Engineer: An arginine stands out at this site on the Clostridium transcriptional regulator MhqR, its charge sitting beside a hydrophobic patch.

The target is: MNKKDTDLINIDPMELTFEVADEIVKVSEIINRFGEECYKKFKLTQVQFKVLYYLYLCGDEGSTSSTLSKKLGVKKPSVTTLIDRMTSKGIVMRQEDKNDRRYTKVIITEEGKDILVDILPDKENFIASLLGVLPEEQMQILYESLVKIRQRLTSYK

The starting minibinder is: SLAEEIRAGIPAAQMLFIQLKILVSEGKISKDQALEIFESFEKFVKENFGDGEPPEDLNMAVENSHYRLVSFVNGEDDDDDLLDFDF

The two are predicted to dock like this:
Amino acid sequence: MNKKDTDLINIDPMELTFEVADEIVKVSEIINRFGEECYKKFKLTQVQFKVLYYLYLCGDEGSTSSTLSKKLGVKKPSVTTLIDRMTSKGIVMRQEDKNDRRYTKVIITEEGKDILVDILPDKENFIASLLGVLPEEQMQILYESLVKIRQRLTSYK
Amino acid sequence: SLAEEIRAGIPAAQMLFIQLKILVSEGKISKDQALEIFESFEKFVKENFGDGEPPEDLNMAVENSHYRLVSFVNGEDDDDDLLDFDF
């Protein structure tokens, strides 16, 4: 049983609070399911997609296992295993730094970029279609409301 | 199914981290107790897969949630460094 800590908002507990929470969960599941189907088409895990997109933003500079370990919040051995799997799929590659041969970068390949070109527009179009049922003013209110809720979660210390 | 186990385990790891953070912040459990509880959850997840490893997304989510709990317990702020590209 969760301890009840009524927030500063006085909401009817029978109706609106739980209905809003339920709808947020339903919409989130729909968005996540669509993402999973996009990744599955290319046999990617979600974390592989996250790393692939991050490396795309890094460009030719790429990244390292140490940086990815920090960015993913996981141990370096787990990053090494992840990168090995992505290298086996041909979507990333290791490249020696031209100034220090002991220093190895991880960069996205052309095949990796091609996959992102296929996935990103589909996700963007789906999200735009799904949320496009809301007038702009309602969308702004929804955004501000969700941000307030998220910021309350980060206020715990 | 395997897909259903992954879908259930990832939010379970994230929810456990959030709940332990709240309980520590409220003084209802100690920092050491929070870490012990999360370690028990990790053991449970691994045992569900017997001789194999957890699927990649689940394994990464559990490690991430553990990393975030350790950071919280140590008073560190690591949220700004994590990847956020699920839009």
């Amino acid at each position: 049983m969760n301890k009840k800590d009524t927030d500063l908002i006085n909401i009817d507990p029978m109706e609106l609070t739980f209905e809003v929470a339920d709808e947020i969960v339903k919409v989130s599941e729909i968005i996540n399911r669509f993402g999973e189907e996009c990744y599955k088409k290319f046999k990617l895990t979600q974390v592989q997609f996250k790393v692939l997109y991050y490396l795309y933003l890094c460009g030719d500079e790429g990244s390292t296992s140490s940086t990815l370990s920090k960015k993913l919040g996981v141990k370096k051995p787990s990053v090494t295993t992840l990168i090995d799997r992505m290298t086996s799929k041909g979507i990333v590659m290791r490249q020696e730094d031209k100034n220090d041969r002991r220093y190895t970068k991880v960069i996205i390949t052309e095949e990796g970029k091609d996959i992102l070109v296929d996935i990103l527009p589909d996700k963007e179009n789906f999200i735009a279609s799904l949320l496009g049922v809301l007038p702009e003013e309602q969308m702004q209110i929804l955004y501000e409301s969700l941000v307030k809720i998220r910021q309350r979660l980060t206020s715990y210390k | 199914s395997l897909a259903e186990e992954i879908r259930a385990g990832i939010p379970a790891a994230q929810m456990l981290f959030i709940q332990l953070k709240i309980l520590v912040s409220e003084g209802k459990i100690s920092k050491d107790q929070a870490l012990e509880i999360f370690e028990s959850f990790e053991k449970f997840v691994k045992e569900n897969f017997g001789d194999g490893e957890p699927p990649e997304d689940l394994n990464m989510a559990v490690e991430n949630s553990h990393y975030r709990l350790v950071s919280f317990v140590n008073g560190e702020d690591d949220d700004d460094d994590l990847l956020d590209f699920d839009f």

Analyst: The structures are predictions, and every effect on binding is computed from them rather than measured. Each design is compared with the template, the best binder so far.

Engineer: What do E56->Y and Y67->G do in the binder's third helix?

Analyst: Predicted affinity decreases sharply. E56 hydrogen-bonds to target T45 and Q48 and forms a salt bridge with that arginine, R85, while Y67 rests on target G73. The mutant cannot be placed reliably, so either loss could be responsible.

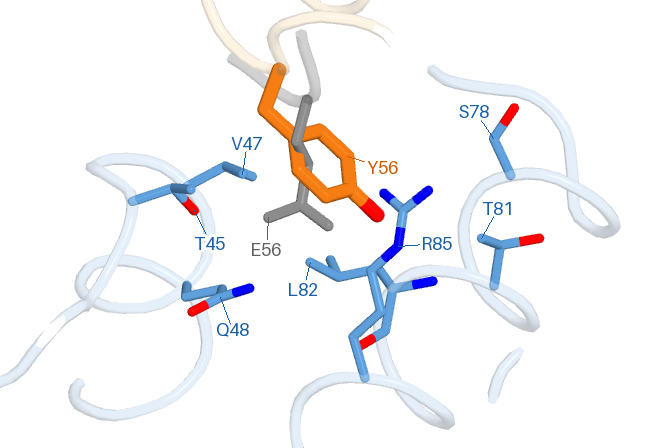
E56->Y is laid onto the template's pose near target T45, Q48 and R85, with the old side chain gray, the new one orange and target residues blue. Dashes in these pictures mark polar contacts in a single prediction; the text counts only contacts that most of the models share.

Engineer: And K21->F in the first helix with M60->F in the third?

Analyst: The rank is about the same, so the template stays. F21 trades target Y156 for L153. F60 meets target V47, V74, S78 and L82 just as methionine does, suggesting that a ring adds little on this mostly hydrophobic patch.

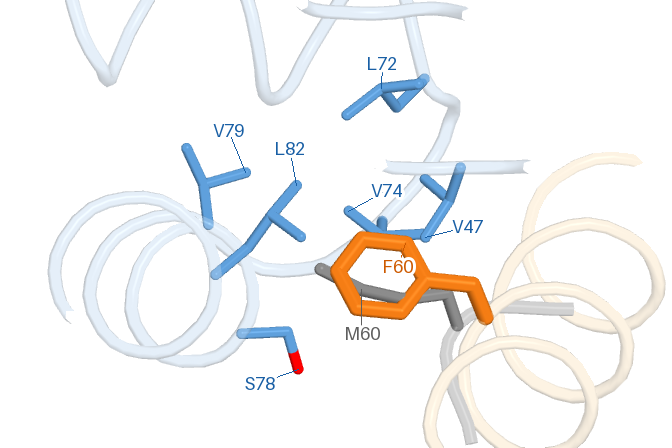
M60->F is shown among target V47, V74, S78 and L82.

Engineer: What about R7->A in the first helix and E63->S in the third?

Analyst: They are expected to hurt. A7 escapes the like charge of target R33 but loses a salt bridge to E36. S63 still touches target V74, but seems too short for glutamate's hydrogen bonds to S78 and the K75 backbone.

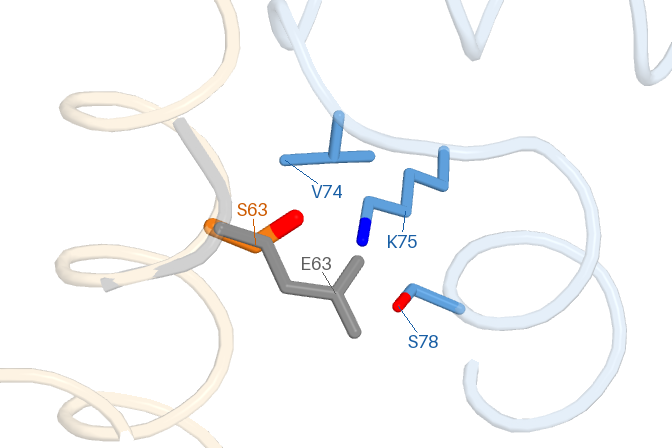
E63->S appears beside target V74, K75 and S78.

Engineer: Suppose E63->D comes with D57->Y, on the same helix?

Analyst: That design ranks far lower and has no dependable placement. In the template, D57 hydrogen-bonds to the backbone of target Q46 and V47, a job a bulky tyrosine probably cannot do. D63 keeps its charge but has less reach.

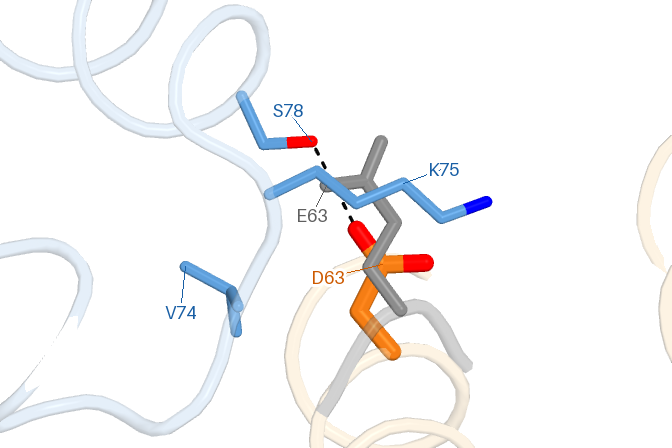
E63->D is drawn with target V74, K75 and S78.

Engineer: How about E56->D with the loop mutation D81->Q?

Analyst: Predicted affinity decreases. D56 retains bonds to target Q48 and R85, but loses T45, V47 and L82. Binder position 81 only grazes target K70 and K71 either way, so the shorter acid is the likelier cause.

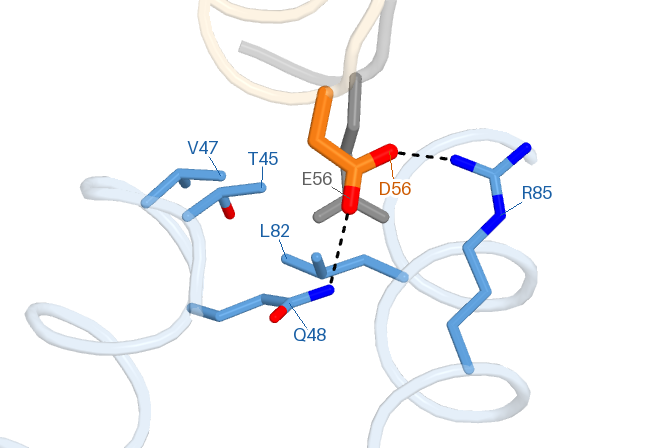
E56->D is shown with target T45, V47, Q48, L82 and R85.

Engineer: What happens with P11->A in the first helix and M60->V?

Analyst: This design ranks higher and becomes the template. V60 keeps target V47 and V74 while giving up S78 and L82, and binder N64 gains a backbone hydrogen bond to target G73. Position 11 has no lasting contact before or after. Removing proline may steady the helix, or the smaller valine may let the binder settle closer.

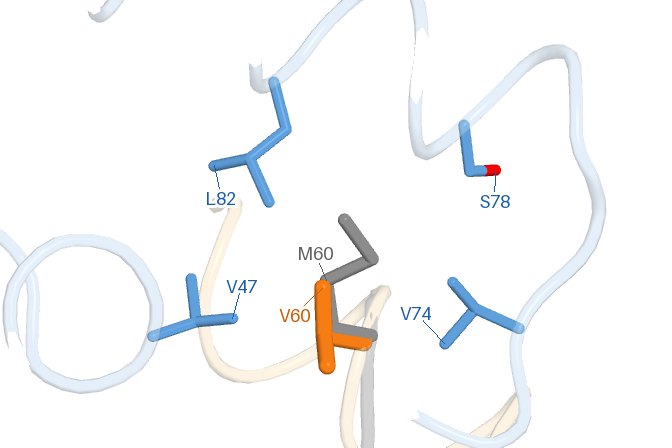
M60->V appears among target V47, V74, S78 and L82.

Engineer: On that template, what of N64->S in the third helix and D86->N in the tail?

Analyst: Predicted affinity is essentially unchanged. Serine preserves both hydrogen bonds to the backbone of target L72 and G73, and N86 loses only a glancing contact with target K123.

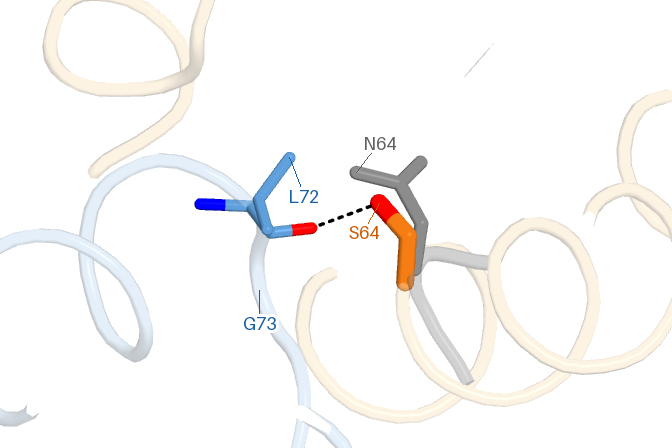
N64->S is drawn beside target L72 and G73.

Engineer: And E56->F with E63->W?

Analyst: The pair is expected to hurt badly, and no convincing complex emerges. Both glutamates accept hydrogen bonds from the target in the template, and these large rings presumably cannot replace them or pair with target R85.

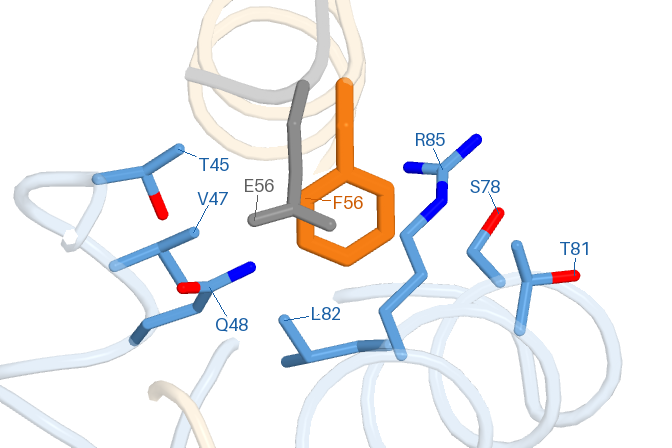
E56->F is laid onto the template's pose near target T45, Q48 and R85.

Engineer: What if N64->S accompanies V70->M, further along that helix?

Analyst: The rank hardly moves. S64 again holds the backbone of target L72 and G73, and neither side chain at binder position 70 engages the target consistently.

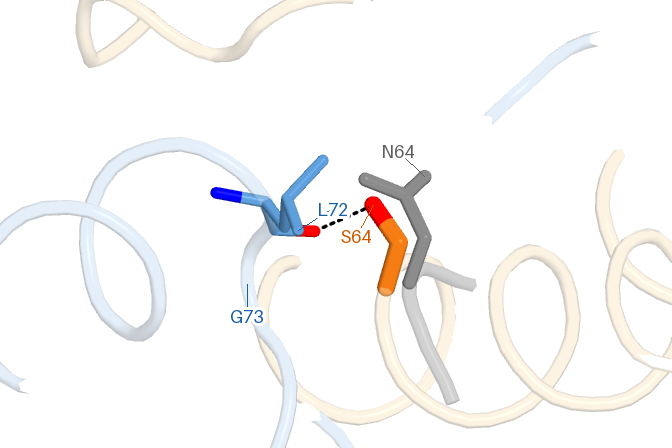
Target L72 and G73 are shown with N64->S.

Engineer: And N64->S with E63->R?

Analyst: Predicted affinity decreases greatly. R63 still bonds to target S78 but loses V74 and K75, while binder S64 loses its bond to target G73. Since S64 appears tolerated elsewhere, arginine is the likely cause: it cannot accept a backbone hydrogen bond, and it brings positive charge near a lysine.

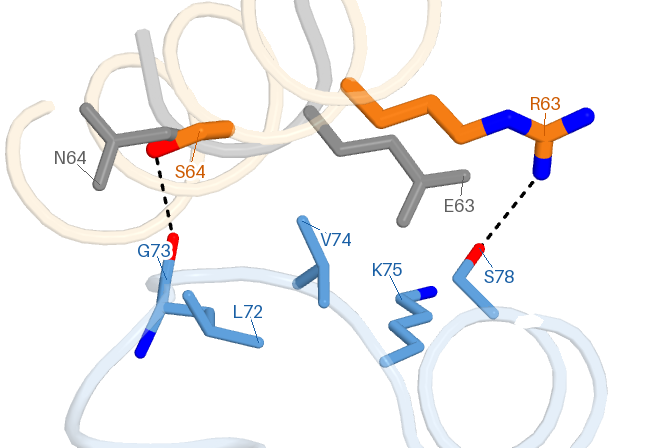
E63->R and N64->S appear with target L72, G73, V74, K75 and S78.

Engineer: How does E56->D fare with F85->Y in the tail?

Analyst: It ranks lower. Y85 leaves target Y54 to hydrogen-bond with Q46. D56 keeps most of glutamate's contacts this time, and new polar contacts appear elsewhere, so the contacts do not readily explain the drop.

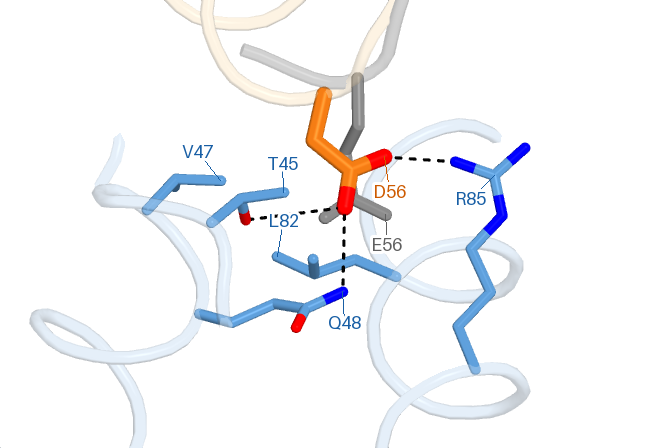
E56->D is drawn among target T45, Q48 and R85.

Engineer: What about E76->K and F87->W, both outside the helices?

Analyst: They are expected to make little difference. Position 76 has no steady partner with either charge. W87 keeps target K123 and exchanges F49 for I31 and I127, apparently an even hydrophobic trade.

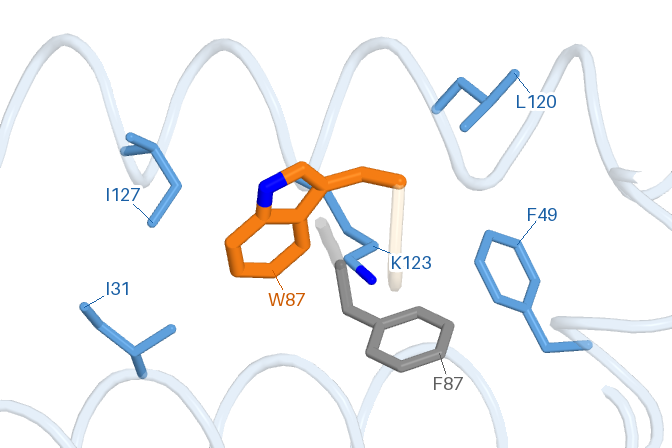
F87->W is shown near target I31, F49, K123 and I127, with the old binder laid onto the new pose.

Engineer: And F72->I in the third helix with L83->Q in the tail?

Analyst: Predicted affinity decreases. I72 loses the ring's contact with target K157. L83 nestles against target Y54, K71 and L72 and bonds to the K71 backbone, whereas Q83 only hydrogen-bonds to target K50. New contacts elsewhere apparently do not repay the lost packing.

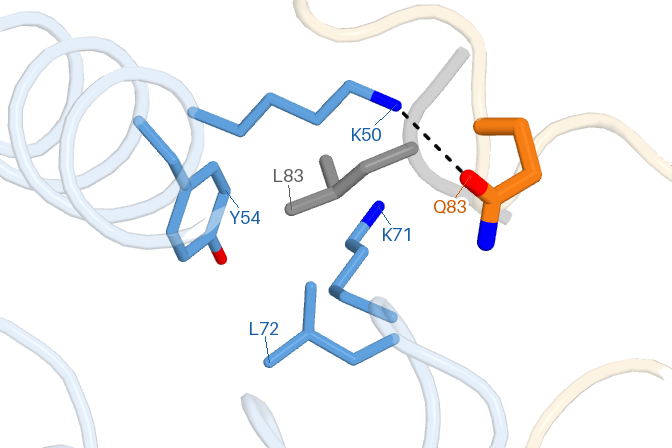
L83->Q appears with target K50, Y54, K71 and L72.

Engineer: What do D57->N and V60->T do?

Analyst: The design ranks much lower, and its placement is uncertain. Both mutations roughly preserve shape, which points to chemistry. Asparagine may hold the backbone of target Q46 and V47 less well than a charged carboxylate, and threonine puts a hydroxyl where valine meets target V47 and V74.

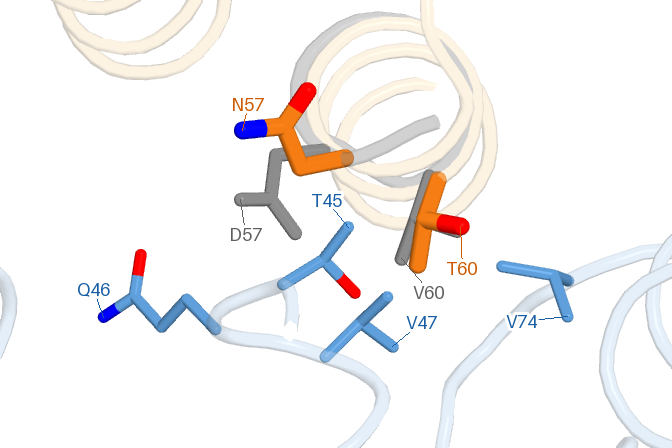
D57->N and V60->T are laid onto the template's pose by target T45, Q46, V47 and V74.

Engineer: How about K21->H with Y67->Q?

Analyst: These are expected to hurt. H21 moves a hydrogen bond from the backbone of target L153 to that of Y156. Q67 still touches target G73, but binder N64 loses its bond there, so the third helix may be seated less well.

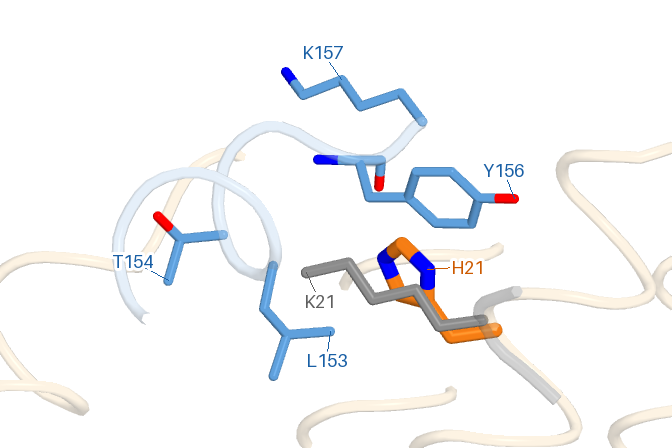
K21->H is drawn near target L153 and Y156.

Engineer: And N64->Y with L83->D?

Analyst: That combination ranks lower. Y64 merely brushes target L72 and G73, losing both hydrogen bonds, and D83 gives up all of leucine's contacts. Bulk at the former position and charge at the latter could each contribute.

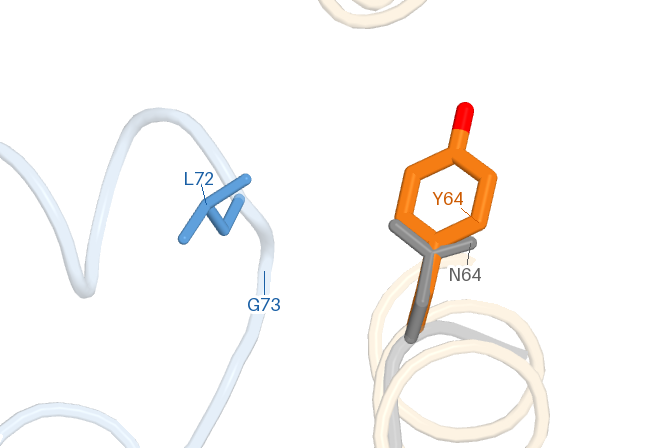
N64->Y appears beside target L72 and G73.

Engineer: What about N64->S with P55->V, in the loop before the third helix?

Analyst: Predicted affinity increases, and both mutations are kept. S64 preserves its hydrogen bonds, and position 55 has no steady contact either way. Nearby, binder D51 gains a backbone hydrogen bond to target R85, and binder E53 engages target Q48 and R85, though some packing against target V74 and K75 goes. N64->S also appears in designs with no gain, so removing proline plausibly helps by letting this loop rearrange, although no design isolates it.

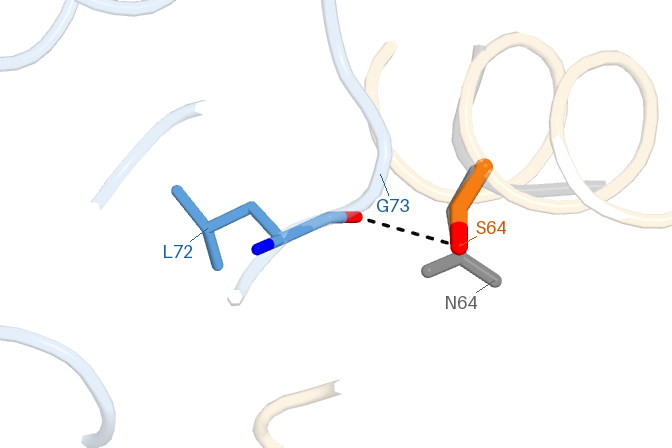
N64->S is shown next to target L72 and G73.

Engineer: Which design is best overall?

Analyst: The one carrying P11->A, P55->V, M60->V and N64->S. It ranks far higher than the start, with a confidently predicted interface: SLAEEIRAGIAAAQMLFIQLKILVSEGKISKDQALEIFESFEKFVKENFGDGEPVEDLNVAVESSHYRLVSFVNGEDDDDDLLDFDF

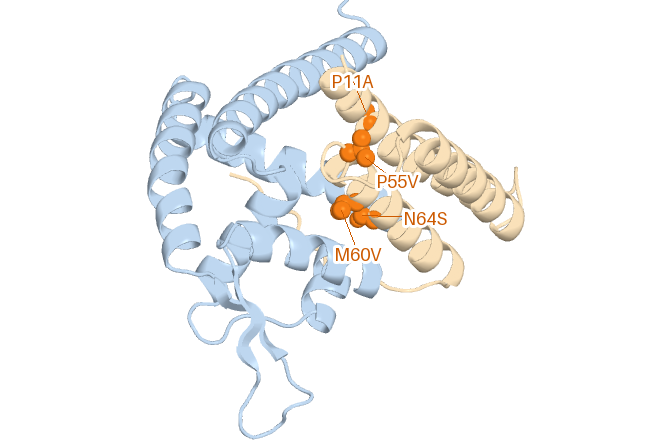
The final complex shows the target in pale blue, the binder in pale orange and side chains that differ from the start as orange spheres.

Engineer: So what does this target want from a binder?

Analyst: The mutations come in pairs, so individual preferences are inferences. The predictions favor acids along the binder's third helix: E56 for target T45, Q48 and R85, D57 for the target backbone at Q46 and V47, and E63 for target K75 and S78. They also favor a hydrophobic residue at binder position 60, a small polar one at 64 and leucine at 83, with K21, Y67 and F72 retained. Both gains accompany the removal of a proline that makes no steady contact itself. The predictions disfavor shortening, neutralizing or reversing those acids, replacing them or position 64 with rings, and making position 83 polar.